# Mutating a nanobody against single-stranded DNA-binding protein

The target, a single-stranded DNA-binding protein: MNNVVLIGRLTKDPELRYIPQSETAVANFTLAVDRPLAKEKTADFIRIVAFGKTAELCERFLVKGRLVGVQGRIQTGSFKAQSGETKYTTEVYADRVEFLEWGDKGGSDNEERKTKPSQMIPEGFQALEDDDDIPF

The starting nanobody: QVQLQESGGGLVQAGGSLRLSCAASGSIFSDMTMGWYRQAPGKEREQVAGINSFGATAYADSVKGRFTISRDNDTVYLQMNSLKPEDTAVYYCAAAPMLTPSYFDEDFYWGQGTQVTVSS

Folding the sequences together gives this model.
Amino acid sequence: MNNVVLIGRLTKDPELRYIPQSETAVANFTLAVDRPLAKEKTADFIRIVAFGKTAELCERFLVKGRLVGVQGRIQTGSFKAQSGETKYTTEVYADRVEFLEWGDKGGSDNEERKTKPSQMIPEGFQALEDDDDIPF
Amino acid sequence: QVQLQESGGGLVQAGGSLRLSCAASGSIFSDMTMGWYRQAPGKEREQVAGINSFGATAYADSVKGRFTISRDNDTVYLQMNSLKPEDTAVYYCAAAPMLTPSYFDEDFYWGQGTQVTVSS
């Protein structure tokens, strides 16, 4: 069994790319996960990878500093650095990503929240632009 | 239609306690992160607590240790202890979508709010 659950804050906005042949979305971001019993404020920095629709949703709704829960699997890998040295990687492949904070749409600090392109329902508080639709 | 409906607000003396409830009518809420926000007059709305679908919680620093969020099947609670006058605000129940492939749900939901007034 390979299962991990993390709670942490994004260190930067997610980076979204597409795999060229399949056009599958891939999002990469790093969570800072606090160590609960550490004598000093110490965080572990854990790389998260999401695929497909989850990746697109992460890029759309998550920003630097957002607190999220991630459930997924540890995935190991390696690559050869320019020096010729083999470098080993450890990432979490996300199966589920959930908010723990979201503000109006998630951006209380709001430097042009990612919500800008849409009068998306996630601005909900203003919302009553529901002529497209009531949620159900 | 699915809805969030808050109750339990009121007037309380400083040092007192209140318990807010949020009835979440709709099966979709069991998969969503639920939270409590507050807005004092003249201030921006702020999140005070959140609880996700598997019970992980988060709190604003200003309420940590005094407030407890919990959830039952279709109800979300906020237990507020050691209340201070600065806790006076309208409190809103809210729900955020899961960021996982779902047939339905990129929607955020908000209740209408319940007033909490803490007198000195």

The site spans a helical stretch of the target (K53 to F61), a neighbouring strand (D95 to F99) and the loop that follows, including W102. Target V5, I7 and Q71 lie on other strands at the site. The binder meets this surface with all three CDRs and part of its framework. Numbering is sequential along each chain, with no antibody scheme applied.

Every structure and every effect on binding here comes from computational prediction, and none is measured. Each mutant is built on the running best and compared with it.

## T100S

Binder T100, in CDR3, lightly brushes target T54, L57 and D95 to V97. The mutant scores far below the starting design, and the binder can no longer be placed with confidence. Serine keeps the hydroxyl and drops the methyl, so threonine's branch may help shape the loop, though such faint contacts hardly explain the size of the loss.

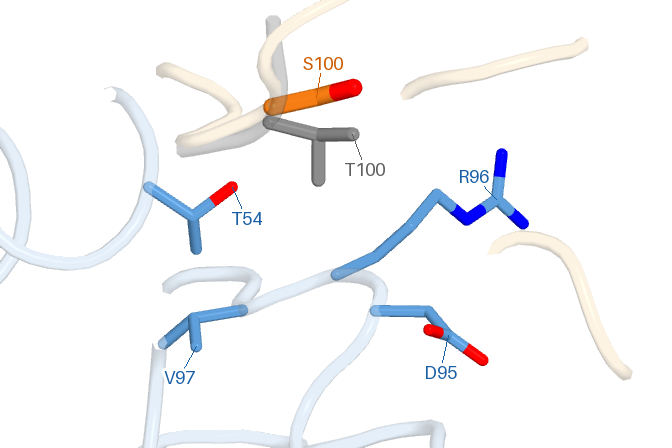
T100S near target T54, D95, R96 and V97, with the old side chain in gray, the new one in orange and the target's residues in blue. The close-ups each come from a single predicted structure, whose polar contacts are dashed; the text counts only contacts that most of the models share.

## I51F

Binder I51, in CDR2, only grazes target L100. Phenylalanine here scores far below the starting design and leaves no reliable binding pose. This position usually points into a nanobody's core, so the ring may disturb the support for CDR2.

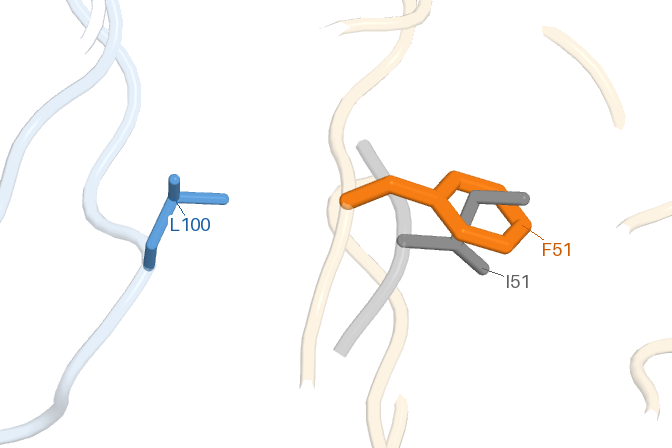
I51F, shown with target L100.

## P101D

Binder P101, in CDR3, rests against target K53. This mutant scores far above the starting design and becomes the running best.

The aspartate hydrogen-bonds to the backbone of target K53 and T54 and to the T54 side chain, and its own backbone also bonds to T54. Binder T100 gains a hydrogen bond to the target's D95 backbone, while binder F54 loses contact with target E98. The likely explanation is helix capping: backbone NH groups at the start of a helix lack partners, and a carboxylate suits them well.

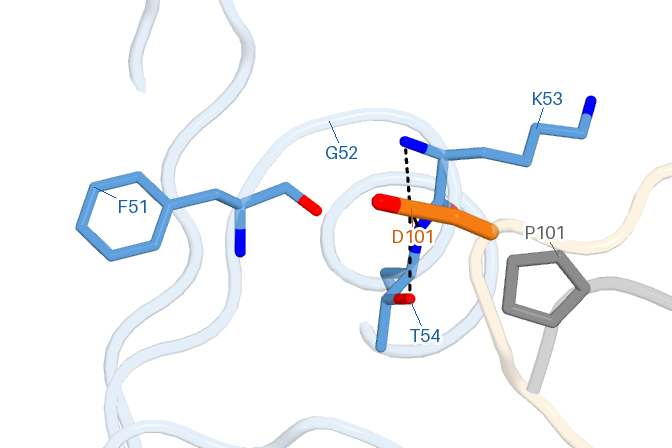
P101D beside target F51, G52, K53 and T54.

## D101K

Lysine replaces the binder aspartate that bonds to target K53 and T54. The result scores far below the running best. Binder K101 finds no lasting contact, and gains elsewhere (binder R45 with the target's D104 backbone, binder F54 with target E98) do not compensate. Lysine cannot accept those hydrogen bonds, and its charge is probably unwelcome at the positive end of a helix.

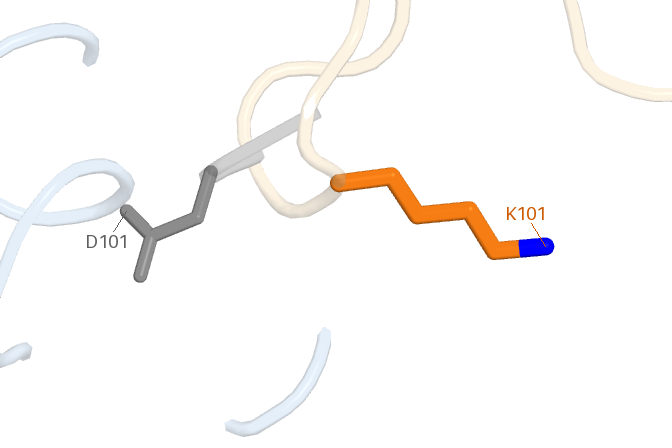
D101K, with the old binder laid onto the new pose and no target residue close enough to draw.

## T57V/T100N

Binder T57, in CDR2, skims target L100, while binder T100 bonds to the target's D95 backbone and leans on R96. Together the mutations score below the running best.

Binder V57 stays as peripheral as before. Binder N100 keeps only glancing contacts, without the D95 bond, and binder D101 loses a bond to target T54, although binder F54 regains target E98. Given T100S, I suspect position 100, but the pair does not isolate it.

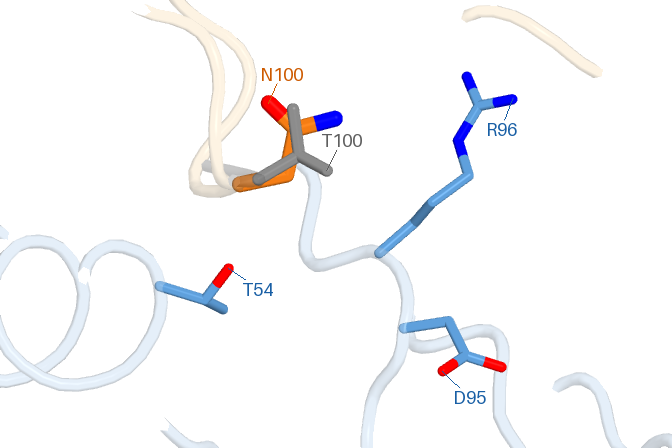
T100N with target T54, D95 and R96.

## T33S

In CDR1, binder T33 hydrogen-bonds to the target's F99 backbone and sits against F99 and W102. Serine scores above the running best and is carried forward. It makes the same contacts, so these do not explain the gain. Possibly the hydroxyl does the useful work and settles more easily without a methyl beside it.

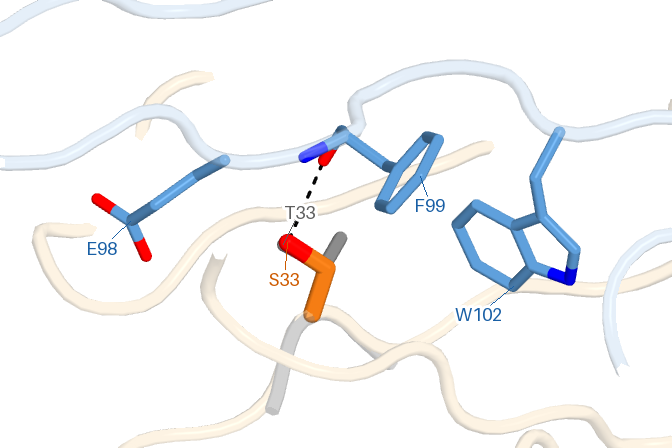
T33S next to target E98, F99 and W102.

## S53T

Binder S53, in CDR2, hydrogen-bonds to target E98 through both backbone and side chain. The mutant scores about level with the running best, so serine stays. Threonine preserves the bonding and adds some packing against E98, which suggests that the methyl has room but contributes little.

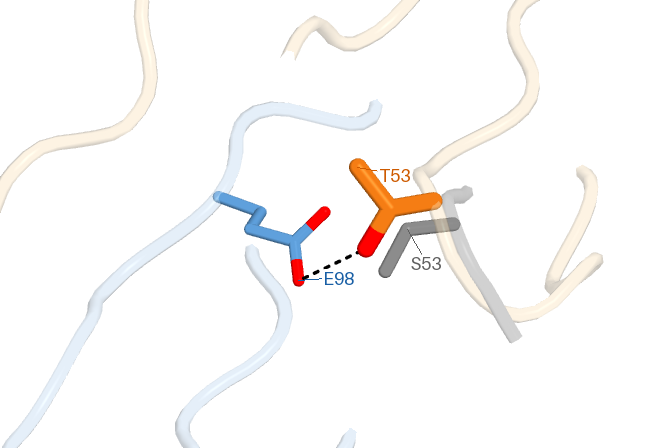
S53T with target E98.

## S53K

The same binder serine, bonded to target E98, now becomes lysine. This scores below the running best.

Despite the opposite charges, no salt bridge appears, and the lysine only brushes target E98. Binder N52 picks up a hydrogen bond to that glutamate, and binder F54 shifts from target V5 toward it. A short hydroxyl side chain seems to match the spacing better than a long, flexible one.

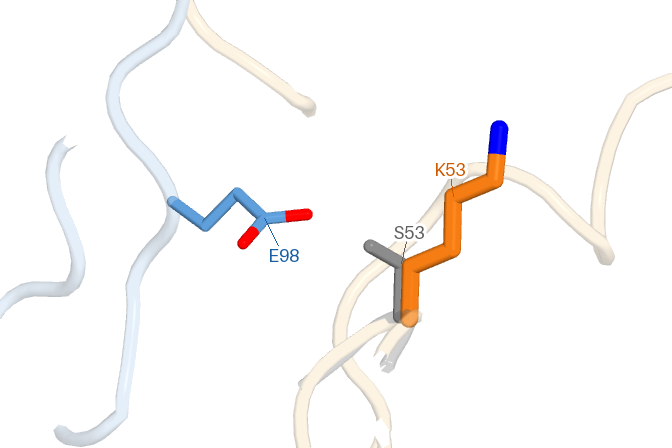
S53K with target E98.

## N52R/F108M

Binder N52, in CDR2, lies against target E98 and L100. Binder F108, in CDR3, contacts target F61, F99, W102 and G106. The double mutant scores far below the running best, with no dependable pose to inspect. Arginine may crowd CDR2, and methionine gives up a flat ring among aromatic neighbours. Either could be responsible.

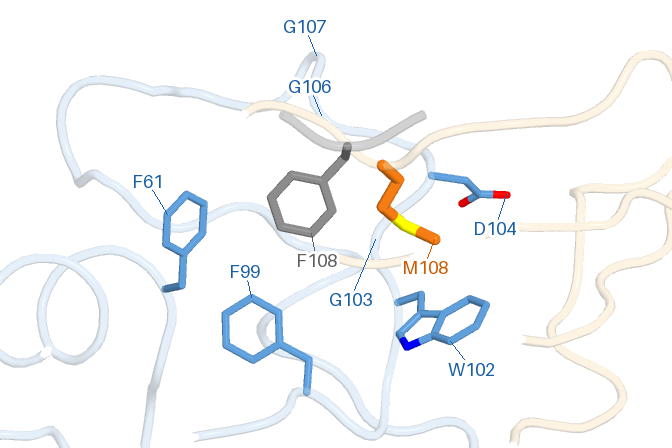
F108M among target F61, F99, W102 and G106.

## S33V/Y59H

Binder S33 bonds to the target's F99 backbone and touches F99 and W102. Binder Y59, in CDR2, reaches the target's tail, pairing backbones with Q126 and resting on L128. With both changed, the design scores far below the running best, and its placement becomes uncertain.

Valine lacks the hydroxyl that serine and threonine share, which is a plausible cause. The histidine could also matter, since it is never tested alone.

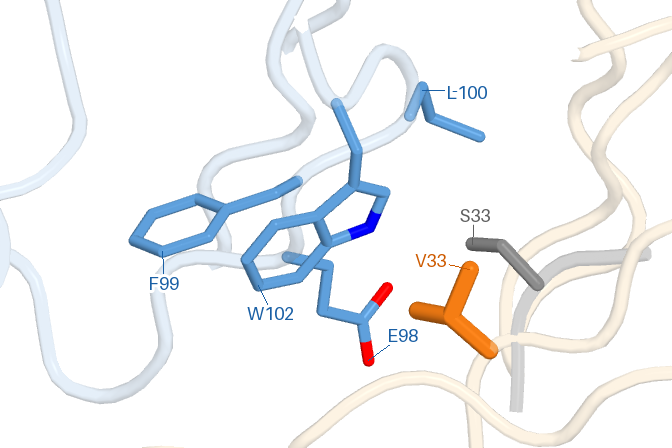
S33V near target E98, F99, L100 and W102.

## F54L/M98V

Binder F54, in CDR2, touches target V5, and binder M98, in CDR3, lies across target R96 and E98. This pair scores above the running best, and both mutations are kept.

Binder L54 retains target V5 and adds Q71, while binder V98 contacts only target R96. The backbone of binder D31 also gains a hydrogen bond to that arginine. Smaller hydrophobic side chains may let the loops seat more closely, and valine favors an extended backbone beside the target strand. The credit cannot be divided between them.

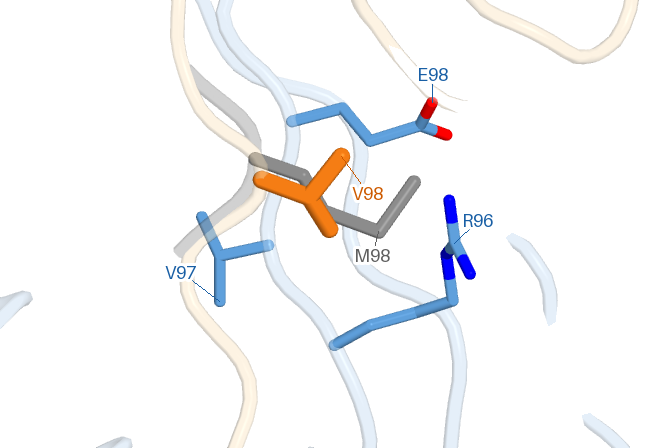
M98V alongside target R96, V97 and E98.

## A96Y

Binder A96, in CDR3, is tucked against target F99 and W102. With tyrosine, the design scores far below the running best.

The new ring touches the same residues, but binder Y37 loses its hydrogen bond and packing with target G103, and binder F108 loses target G106. The extra bulk probably pushes the target's loop away from the binder.

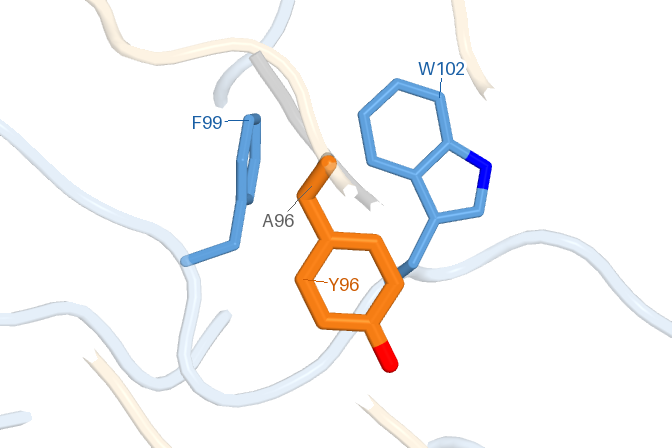
A96Y against target F99 and W102.

## G35N/Y103D

Binder G35, at the end of CDR1, has slight contact with target W102, as does binder Y103, in CDR3, with target K53. The combination scores below the running best.

Binder N35 now presses on the tryptophan, and binder Q47 loses its hydrogen bond to the W102 backbone. Binder D103 forms no persistent contact, even with the target lysine nearby. Filling the space beside the tryptophan may displace it, though losing the tyrosine could contribute too.

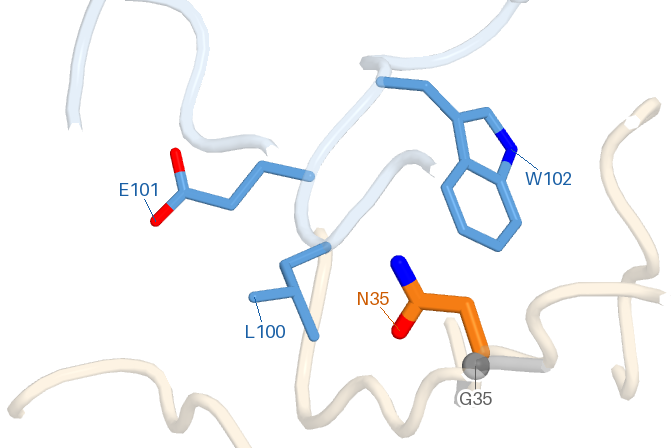
G35N with target L100, E101 and W102.

## A56L/F108L

Binder A56, in CDR2, touches target I7, while binder F108 sits among target F61, F99, W102 and G106. The two leucines score far below the running best.

Binder L56 leaves target I7 and merely grazes L100. Binder L108 contacts target W102, K105 and G106 but loses F61 and F99, and a new bond from binder Y37 to the target's W102 backbone does not make up the difference. Both mutants lacking F108 fare badly, which hints that the ring matters, but each carries a second mutation.

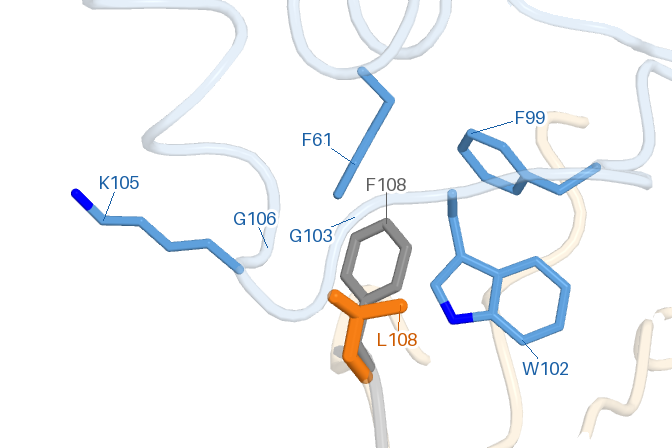
F108L with target F61, F99, W102, K105 and G106.

## D101P

This restores the binder's original proline in place of the aspartate bonded to target K53 and T54. The reversion scores far below the running best. Proline only skims target K53, T54 and D95, although binder S53 gains a hydrogen bond to target R96. Having neither a carboxylate nor a backbone NH, proline cannot reproduce the aspartate's bonds, which supports the capping interpretation.

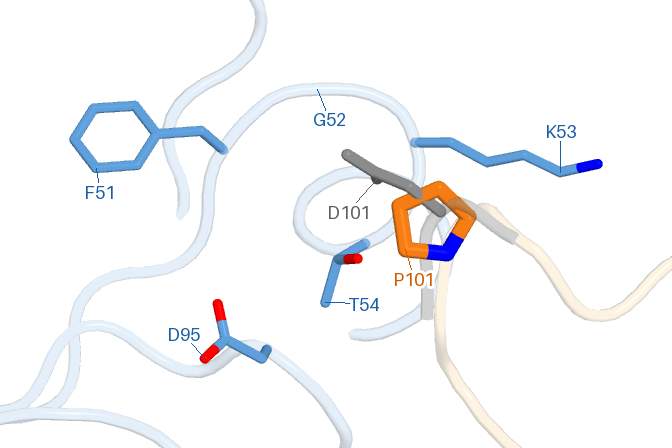
D101P beside target G52, K53, T54 and D95.

## The resulting design

The best design overall is T33S/F54L/M98V/P101D. It scores far above the start, and its predicted interface is confident.

Its sequence: QVQLQESGGGLVQAGGSLRLSCAASGSIFSDMSMGWYRQAPGKEREQVAGINSLGATAYADSVKGRFTISRDNDTVYLQMNSLKPEDTAVYYCAAAPVLTDSYFDEDFYWGQGTQVTVSS

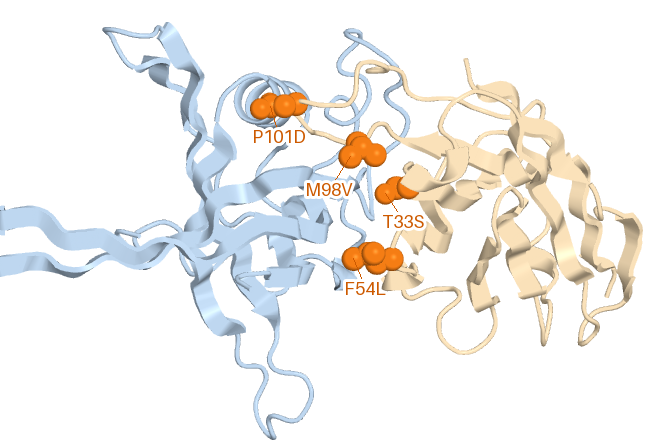
The whole final complex, with the target in pale blue, the binder in pale orange and the side chains that differ from the start as orange spheres.

## What this target wants from a binder

The predictions most clearly favor aspartate at binder 101, capping the target helix at K53 and T54. Proline and lysine do much worse there. Next to it, they favor keeping T100, which bonds to the target's D95 backbone.

Along the target strand, short hydroxyl side chains are preferred: serine at binder 33 for the F99 backbone, and serine or threonine at binder 53 for E98. Leucine at binder 54 and valine at 98 are favored as a pair.

The modelled hydrophobic centre is binder L99, which nestles among target L57, C58, F61, L62 and F99 and pairs backbones with V97. Binder E106 forms salt bridges with target K53 and R60, and framework Y37 and Q47 hold the backbone around target W102. None of these binder positions is mutated, so their importance is inferred from contacts alone.

Near the target's aromatic residues, the predictions favor a small alanine at binder 96 and, less certainly, glycine at 35 and phenylalanine at 108. They argue against adding a ring at binder 51 or 96, and against counting on a nearby opposite charge, as in S53K, at the cost of well-placed hydrogen bonds.